Engineer: The site on this cyclic nucleotide-binding domain protein from Methylophilaceae is mostly helical, with hydrophobic side chains lying among charged ones. A binder has to cover the greasy surface without stranding those charges away from water.

The target is: MYPDLVHLGGADKYFEEILEIVNKIKLFGDFSNEEVRYLCSYMQCYAAPRDCQLLTEGDPGDYLLLILTGEVNVIKDIPNKGIQTIAKVGAGAIIGEMSMIDGMPRSASCVASLPTDFAVLSRDALYQLLANMPKLGNKVLIRLLQLLTARFRESYDRILPKTLGELI

The starting minibinder, of 86 residues, is: HDTDEQKAELAFYATRSLNIMAYFADSPESSGDEVLKHVSLQLLADLSIELKKSGKYTPEVEQKFIKVMKRKGVPEDKRQEILAAN

Modelled complex:
């Protein structure tokens, strides 16, 4: 973790905030109060000041961030265009999920544009969740799959004409 | 405009999606079946085509597609047809 981060403790302290985010954000869908409380036990929370680097493009990483409050710029160094802000995300957003799943380098940099609080879920924590509470762990994996396939389809539609018969 | 980075990200998402699908194909429980019934054969064909275009279609990747399609009950002749698409 980066040195300017302030460790806020376990995510249990932020149960109400996480429950509110989950109920507002379809990514986590039908998580019960008990499921959210159990999920919180696998996460740690941090505070980042404005301009703090949260993720660095090209770095290794085996954890994702769930943004609880604040705002984060997603930045990528694009050949022939230089450094570009490609997205701005806030509460309920997930970043770093791809590296957490497969161990590949971070695909973009992420910088807090406002003071930002976030929860961390590591790959090891996800594996322990899958071992100890398989149904809940599978819900998390289903949501990550939905996120990744949505991002694939968005990129696919931008580059290629929409494929007819996509639903067979 | 330059779409080379966009094409690389497309292959990146395809690889990660396939990895999660393969995880569920290995799952011994009904959650594997439940998840994979929502994965269309057209989606699998589109992922396969993109990984071939990007040069990331390795034997390991092919085995993941086969495993997913076997879990979905797709017969061998149809699996070959899907993976031969371009």
């Amino acid at each position: 973790m980066y040195p300017d981060l302030v460790h806020l403790g376990g995510a249990d302290k932020y149960f109400e905030e996480i429950l509110e985010i989950v109920n507002k954000i379809k990514l986590f869908g039908d998580f019960s109060n008990e499921e959210v409380r159990y999920l919180c036990s696998y996460m740690q929370c941090y505070a980042a000041p404005r301009d703090c680097q949260l993720l660095t493009e090209g770095d290794p990483g085996d954890y994702l961030l769930l943004i609880l409050t604040g705002e984060v710029n997603v930045i990528k160094d694009i050949p022939n265009k230089g450094i570009q802000t490609i997205a701005k995300v806030g509460a309920g957003a997930i970043i770093g999920e791809m590296s957490m799943i497969d161990g590949m380098p971070r695909s973009a940099s992420c910088v807090a544009s406002l003071p930002t609080d976030f929860a961390v879920l590591s790959r090891d924590a996800l594996y322990q969740l899958l071992a100890n509470m398989p149904k809940l762990g599978n819900k998390v994996l289903i949501r990550l799959l939905q996120l990744l396939t949505a991002r694939f389809r968005e990129s696919y539609d931008r580059i290629l004409p929409k494929t007819l018969g996509e639903l067979i | 405009h330059d779409t080379d980075e966009q094409k690389a990200e497309l292959a990146f998402y395809a690889t990660r999606s396939l990895n999660i699908m393969a995880y569920f194909a290995d799952s011994p429980e009904s959650s594997g079946d439940e998840v994979l019934k929502h994965v269309s054969l057209q989606l699998l064909a589109d992922l396969s085509i993109e990984l071939k275009k990007s040069g990331k279609y390795t034997p390991e990747v092919e085995q993941k597609f086969i495993k997913v399609m076997k879990r979905k009950g797709v017969p061998e002749d149809k699996r070959q047809e899907i993976l031969a698409a371009n």

Analyst: All structures and binding changes here are computed predictions, not measurements. Each step edits the binder and is compared with the template, the best design so far.

Engineer: What comes of glutamate 9 to lysine, tyrosine 13 to leucine and leucine 47 to lysine?

Analyst: The variant is predicted to bind far more weakly and cannot be placed reliably. In the template, Tyr13 on helix 1 lies against target Met98, Arg151 and Phe152, Leu47 on helix 3 also meets Phe152, and Glu9 has no lasting contact. Losing a ring or burying a charge could hurt, but the edits are not separated.

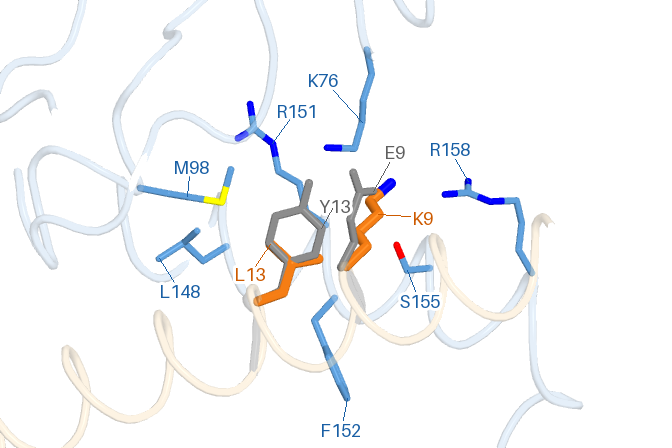
Tyrosine 13 to leucine and glutamate 9 to lysine are overlaid on the template's pose near target Met98, Arg151 and Phe152, with old side chains gray, new ones orange and target residues blue. These views use one predicted model apiece and draw its polar contacts as dashes; the description keeps to bonds found in a majority of the models.

Engineer: And leucine 10 to valine, arginine 16 to leucine and tyrosine 23 to leucine?

Analyst: This is a much poorer predicted binder, with no dependable pose. The original helix 1 residues span the site: Leu10 touches target Phe152, Ser155 and Tyr156, Arg16 forms a salt bridge with target Asp102, and Tyr23 meets target Leu130 and Leu141. Disturbing any of these might be responsible.

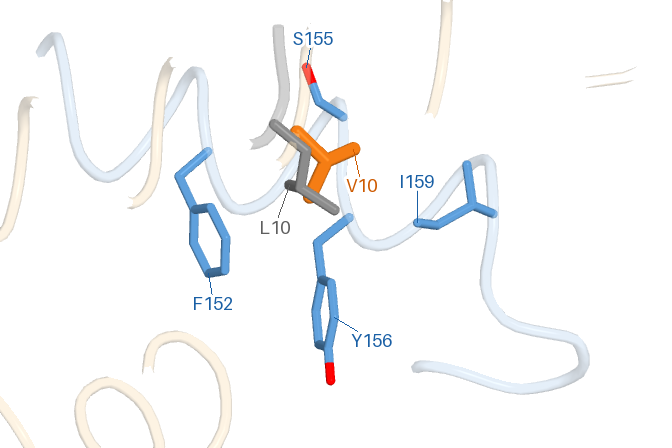
Leucine 10 to valine is shown beside target Phe152, Ser155, Tyr156 and Ile159.

Engineer: What about glutamate 5 to phenylalanine, glutamine 6 to tyrosine and leucine 43 to glutamine?

Analyst: Together they are predicted to be severely damaging, leaving the binder's position uncertain. Its Glu5 and Gln6 only graze the target, while Leu43 rests on target Thr149 and Phe152. A polar amide may suit that patch badly, or the new rings may crowd the edge.

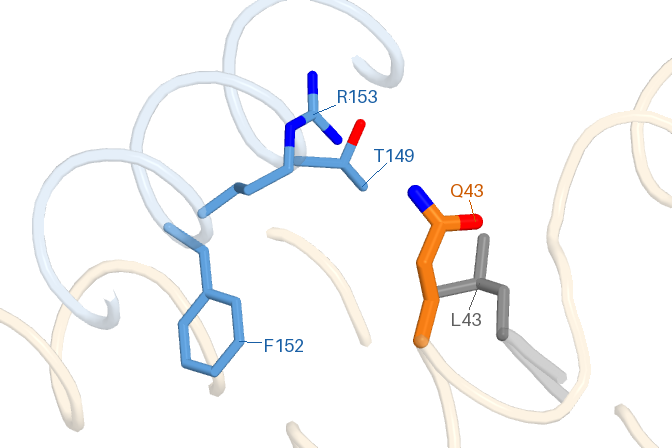
Leucine 43 to glutamine appears with target Thr149, Phe152 and Arg153.

Engineer: How does tyrosine 13 to glutamine fare?

Analyst: It underperforms in silico. Gln13 still reaches target Arg151 and Phe152 but loses Met98, suggesting that a ring covers this surface better than an amide. The binder also shifts: its Arg16 gains a salt bridge with target Glu97, and its Phe24 leaves target Asn138. The starting design remains the template.

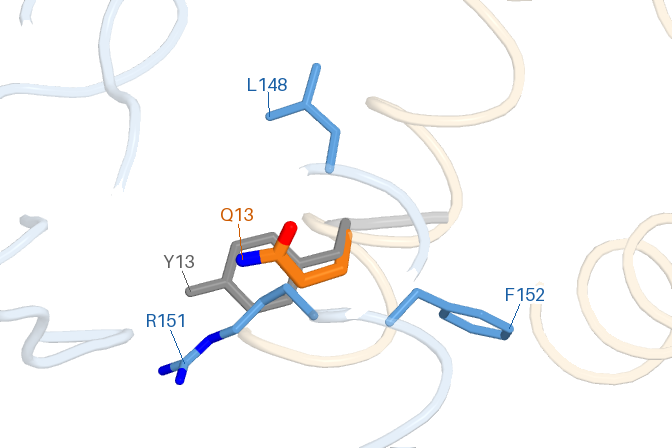
Tyrosine 13 to glutamine is overlaid in the new pose near target Leu148, Arg151 and Phe152.

Engineer: What about isoleucine 20 to alanine, serine 31 to tyrosine and glutamate 50 to glycine?

Analyst: This variant is predicted to bind far more tightly and becomes the template. Ile20 on helix 1 contacts target Ile101, Leu144 and Leu145, whereas Ala20 meets target Met98 in a shifted pose. On helix 2, position 31 trades a hydrogen bond to target Asn138 for packing against Leu141. Gly50 brushes target Tyr156, where glutamate has no steady partner.

Elsewhere, binder Asp4 gains a salt bridge with target Lys81, and binder Phe12 reaches target Val74 and Ile86. Alanine may let the helix reseat while tyrosine covers hydrophobic surface, but no single edit can take the credit.

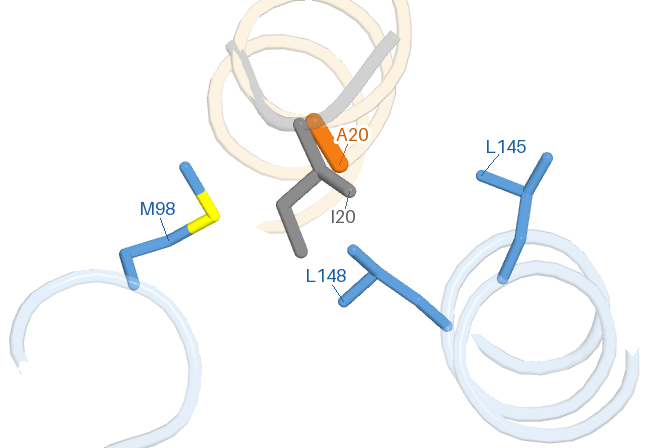
Isoleucine 20 to alanine is overlaid in the new pose beside target Met98, Leu145 and Leu148.

Engineer: And serine 54 to threonine?

Analyst: It is predicted to be tolerated, with essentially no change, and is not kept. Neither side chain at this helix 3 position engages the target.

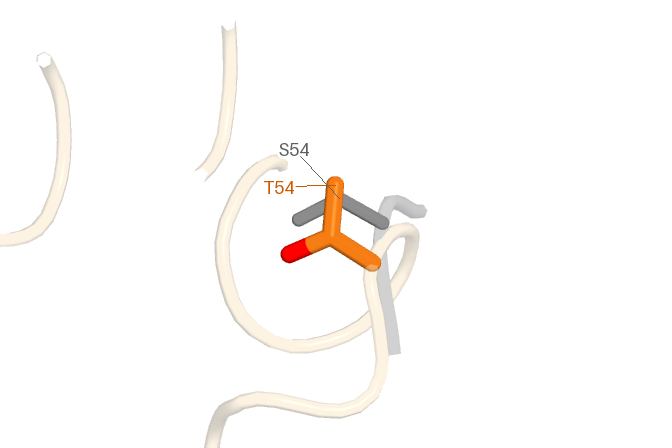
Serine 54 to threonine is shown with no target residue close enough to draw.

Engineer: What does leucine 47 to proline do?

Analyst: It is predicted to weaken binding greatly, and no reliable complex emerges. Proline removes the leucine lying against target Phe152 and lacks the backbone NH that a helix uses, so it may also distort helix 3.

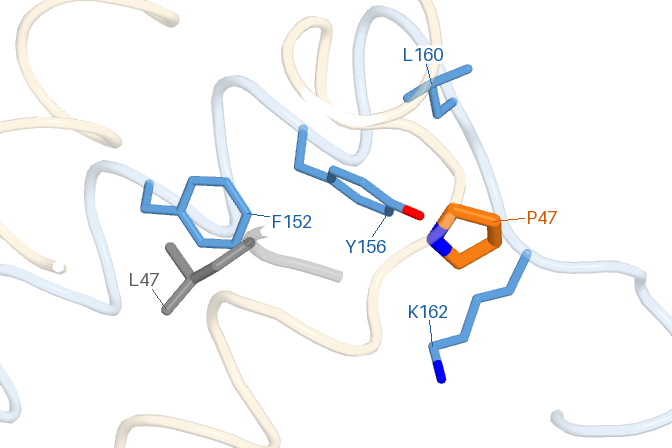
Leucine 47 to proline is overlaid on the template's pose near target Phe152, Tyr156 and Leu160.

Engineer: How about aspartate 2 to glycine, histidine 38 to tyrosine and valine 39 to isoleucine?

Analyst: That gives a poorer predicted binder. Position 2, in a loop, still skims target Ile159, and position 38 on helix 2 stays against target Ile142. Ile39 actually meets target Leu145 more fully than valine does. Binder Ser30 loses a backbone hydrogen bond to target Asn138, but the contacts do not clearly explain the decline.

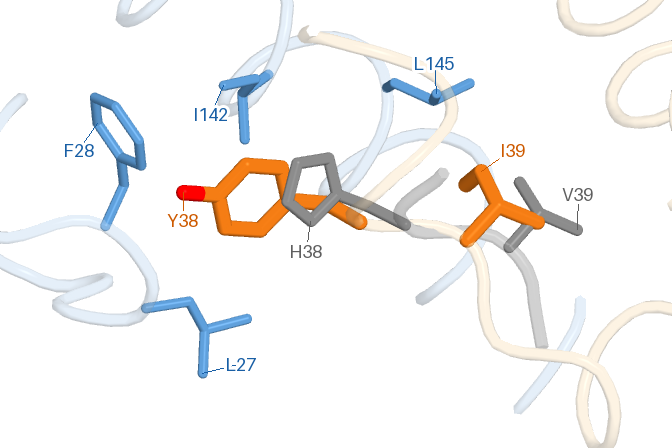
Histidine 38 to tyrosine and valine 39 to isoleucine appear with target Leu27, Phe28, Ile142 and Leu145.

Engineer: And glutamine 6 to glutamate, aspartate 46 to leucine and lysine 53 to tyrosine?

Analyst: Predicted binding is about the same, so the template stands. Positions 6 and 53 keep their neighbours around target Ile159. On helix 3, Leu46 gives up aspartate's salt bridge to target Arg153 and hydrogen bond to Tyr156, yet still lies against both and Phe152. Those polar links may be dispensable, or offset by changes such as a new hydrogen bond from binder Glu9 to target Ser155.

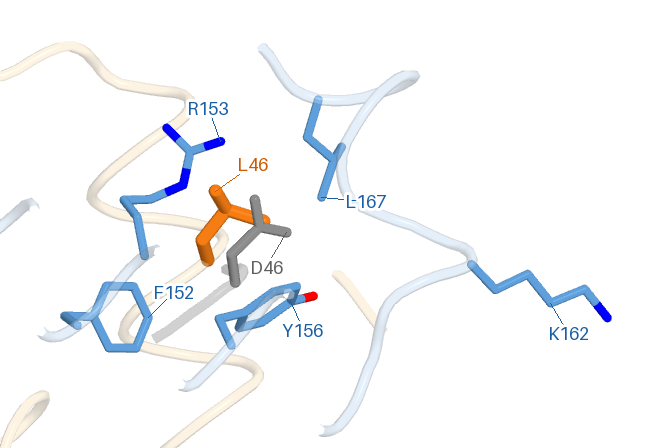
Aspartate 46 to leucine is shown with target Phe152, Arg153 and Tyr156.

Engineer: What happens with leucine 47 to glycine?

Analyst: It underperforms badly in silico, with no trustworthy pose. Glycine offers no side chain to target Phe152. Like proline, it also disfavours helices, so lost packing and a less stable fold are both plausible causes.

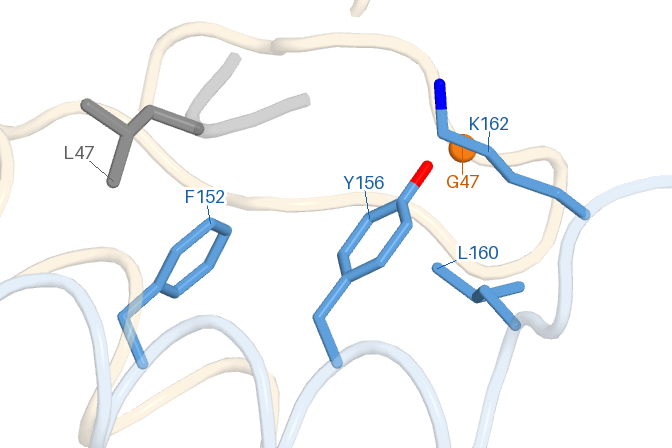
Leucine 47 to glycine is overlaid on the template's pose near target Phe152, Tyr156 and Leu160.

Engineer: And alanine 14 to leucine?

Analyst: The variant is predicted to bind much more weakly, and its placement is unresolved. Ala14 on helix 1 sets its methyl group against target Phe152. Leucine is hydrophobic too, so the likely problem is lack of room.

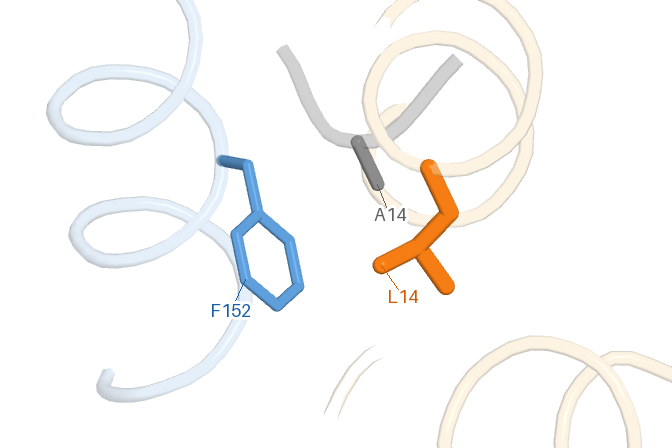
Alanine 14 to leucine is shown next to target Phe152.

Engineer: What about leucine 43 to valine?

Analyst: It is predicted to be tolerated, though with no gain, and is not carried forward. The shorter Val43 loses steady contact with target Thr149 and Phe152, so that packing seems optional. The earlier loss involving Gln43 may therefore reflect its polarity or the accompanying edits.

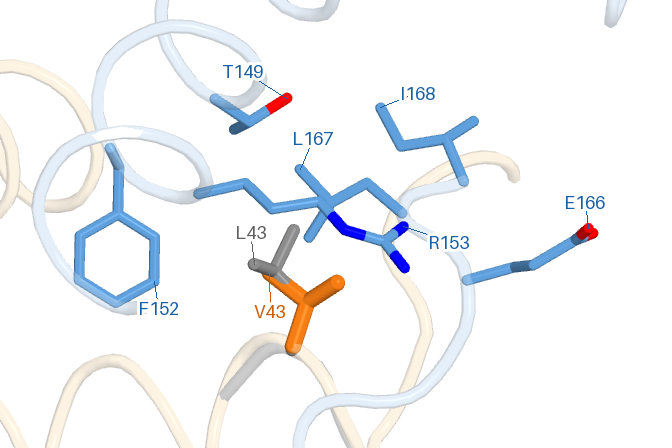
Leucine 43 to valine appears near target Thr149, Phe152 and Arg153.

Engineer: How does tyrosine 23 to arginine fare?

Analyst: It is predicted to strengthen binding, and this variant becomes the template. Tyr23 lies against target Ile101 and Asp102 and hydrogen-bonds to Tyr127, while Arg23 lies along target Asp102 and Gly103. The acidic neighbour may suit it, but no salt bridge appears and target Arg123 puts a like charge nearby, so charge is an incomplete explanation.

Adjustments along helix 1 may contribute. Binder Phe12 and Tyr13 regain target Met98, and binder Arg16 adds a hydrogen bond to target Ser99, while the contacts with target Val74, Lys81 and Ile86 disappear.

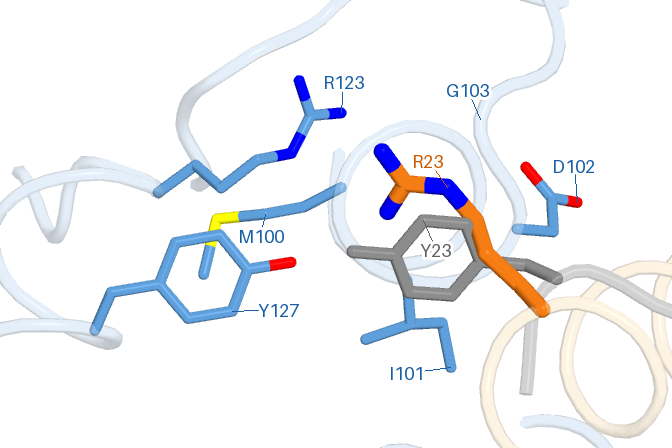
Tyrosine 23 to arginine is shown among target Ile101, Asp102, Gly103, Arg123 and Tyr127.

Engineer: What comes of leucine 10 to aspartate, arginine 16 to asparagine and alanine 20 to lysine?

Analyst: The combination is predicted to be highly damaging and yields no convincing complex. Aspartate brings charge to where Leu10 meets target Phe152, Tyr156 and Ile159. Asparagine cannot reproduce Arg16's salt bridge with target Asp102, and lysine adds bulk where Ala20 fits against target Ile101 and Asp102. Each could contribute.

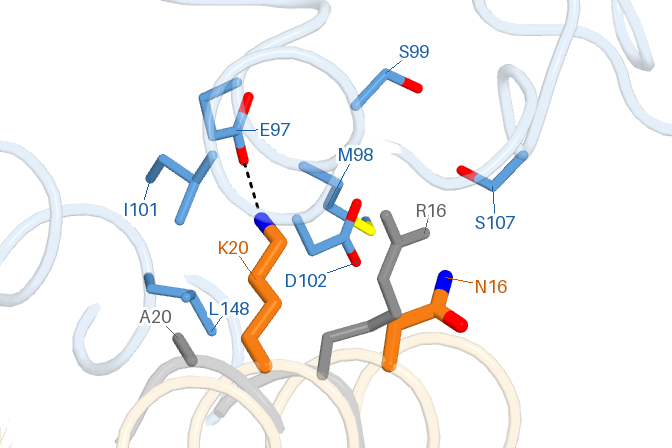
Arginine 16 to asparagine and alanine 20 to lysine appear with target Met98, Ser99, Ile101 and Asp102.

Engineer: And leucine 10 to glutamate alone?

Analyst: It makes a far poorer predicted binder. Leu10 nestles among target Phe152, Ser155, Tyr156 and Ile159, with a backbone hydrogen bond to Ser155, and Glu10 holds none of these. Neighbouring binder Glu9 also loses its salt bridge to target Arg158. This largely nonpolar patch probably cannot repay the cost of stripping water from a carboxylate.

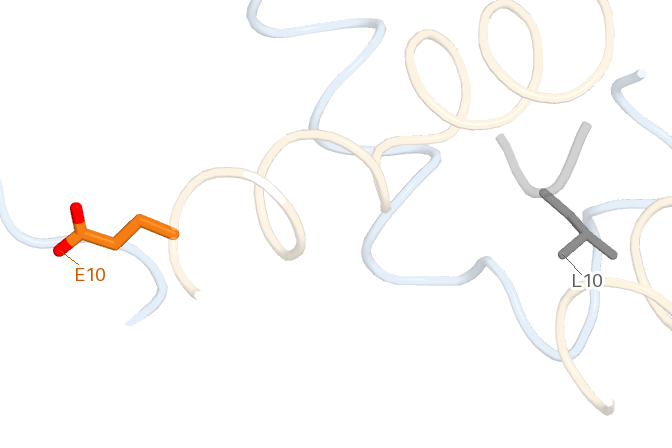
Leucine 10 to glutamate is overlaid in the new pose, with no target residue close enough to draw.

Engineer: Which design is best overall?

Analyst: The one carrying isoleucine 20 to alanine, tyrosine 23 to arginine, serine 31 to tyrosine and glutamate 50 to glycine. It is predicted to bind far more tightly than the start, with a confidently modelled interface.

Its sequence is: HDTDEQKAELAFYATRSLNAMARFADSPESYGDEVLKHVSLQLLADLSIGLKKSGKYTPEVEQKFIKVMKRKGVPEDKRQEILAAN

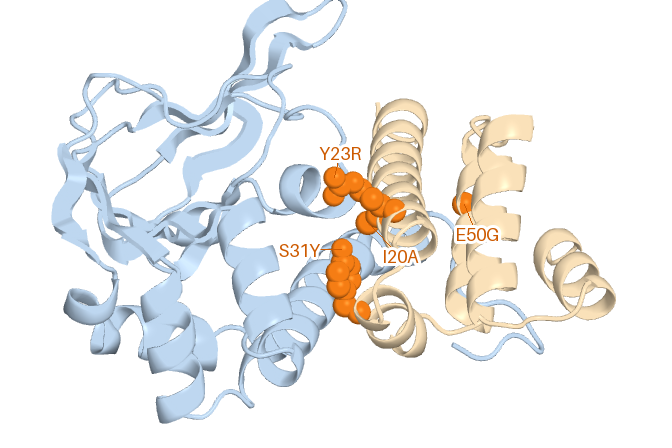
The whole complex is shown with the target pale blue, the binder pale orange and the side chains that differ from the start as orange spheres.

Engineer: So what does this target want from a binder?

Analyst: The predictions favor a close hydrophobic fit around target Phe152, built from binder Leu10, an aromatic Tyr13, a small Ala14 and a helix-friendly Leu47. Near target Asp102, they favor arginine over tyrosine at binder position 23. Binder Arg16 supplies the salt bridge there, though it is never edited alone. A small residue at 20 and a tyrosine at 31, reaching target Leu130 and Leu141, are favored as a set with Gly50.

Binder positions 43, 46 and 54 look more forgiving. The predictions argue against negative charge at 10, loss of the ring at 13, bulk at 14, and proline or glycine at 47.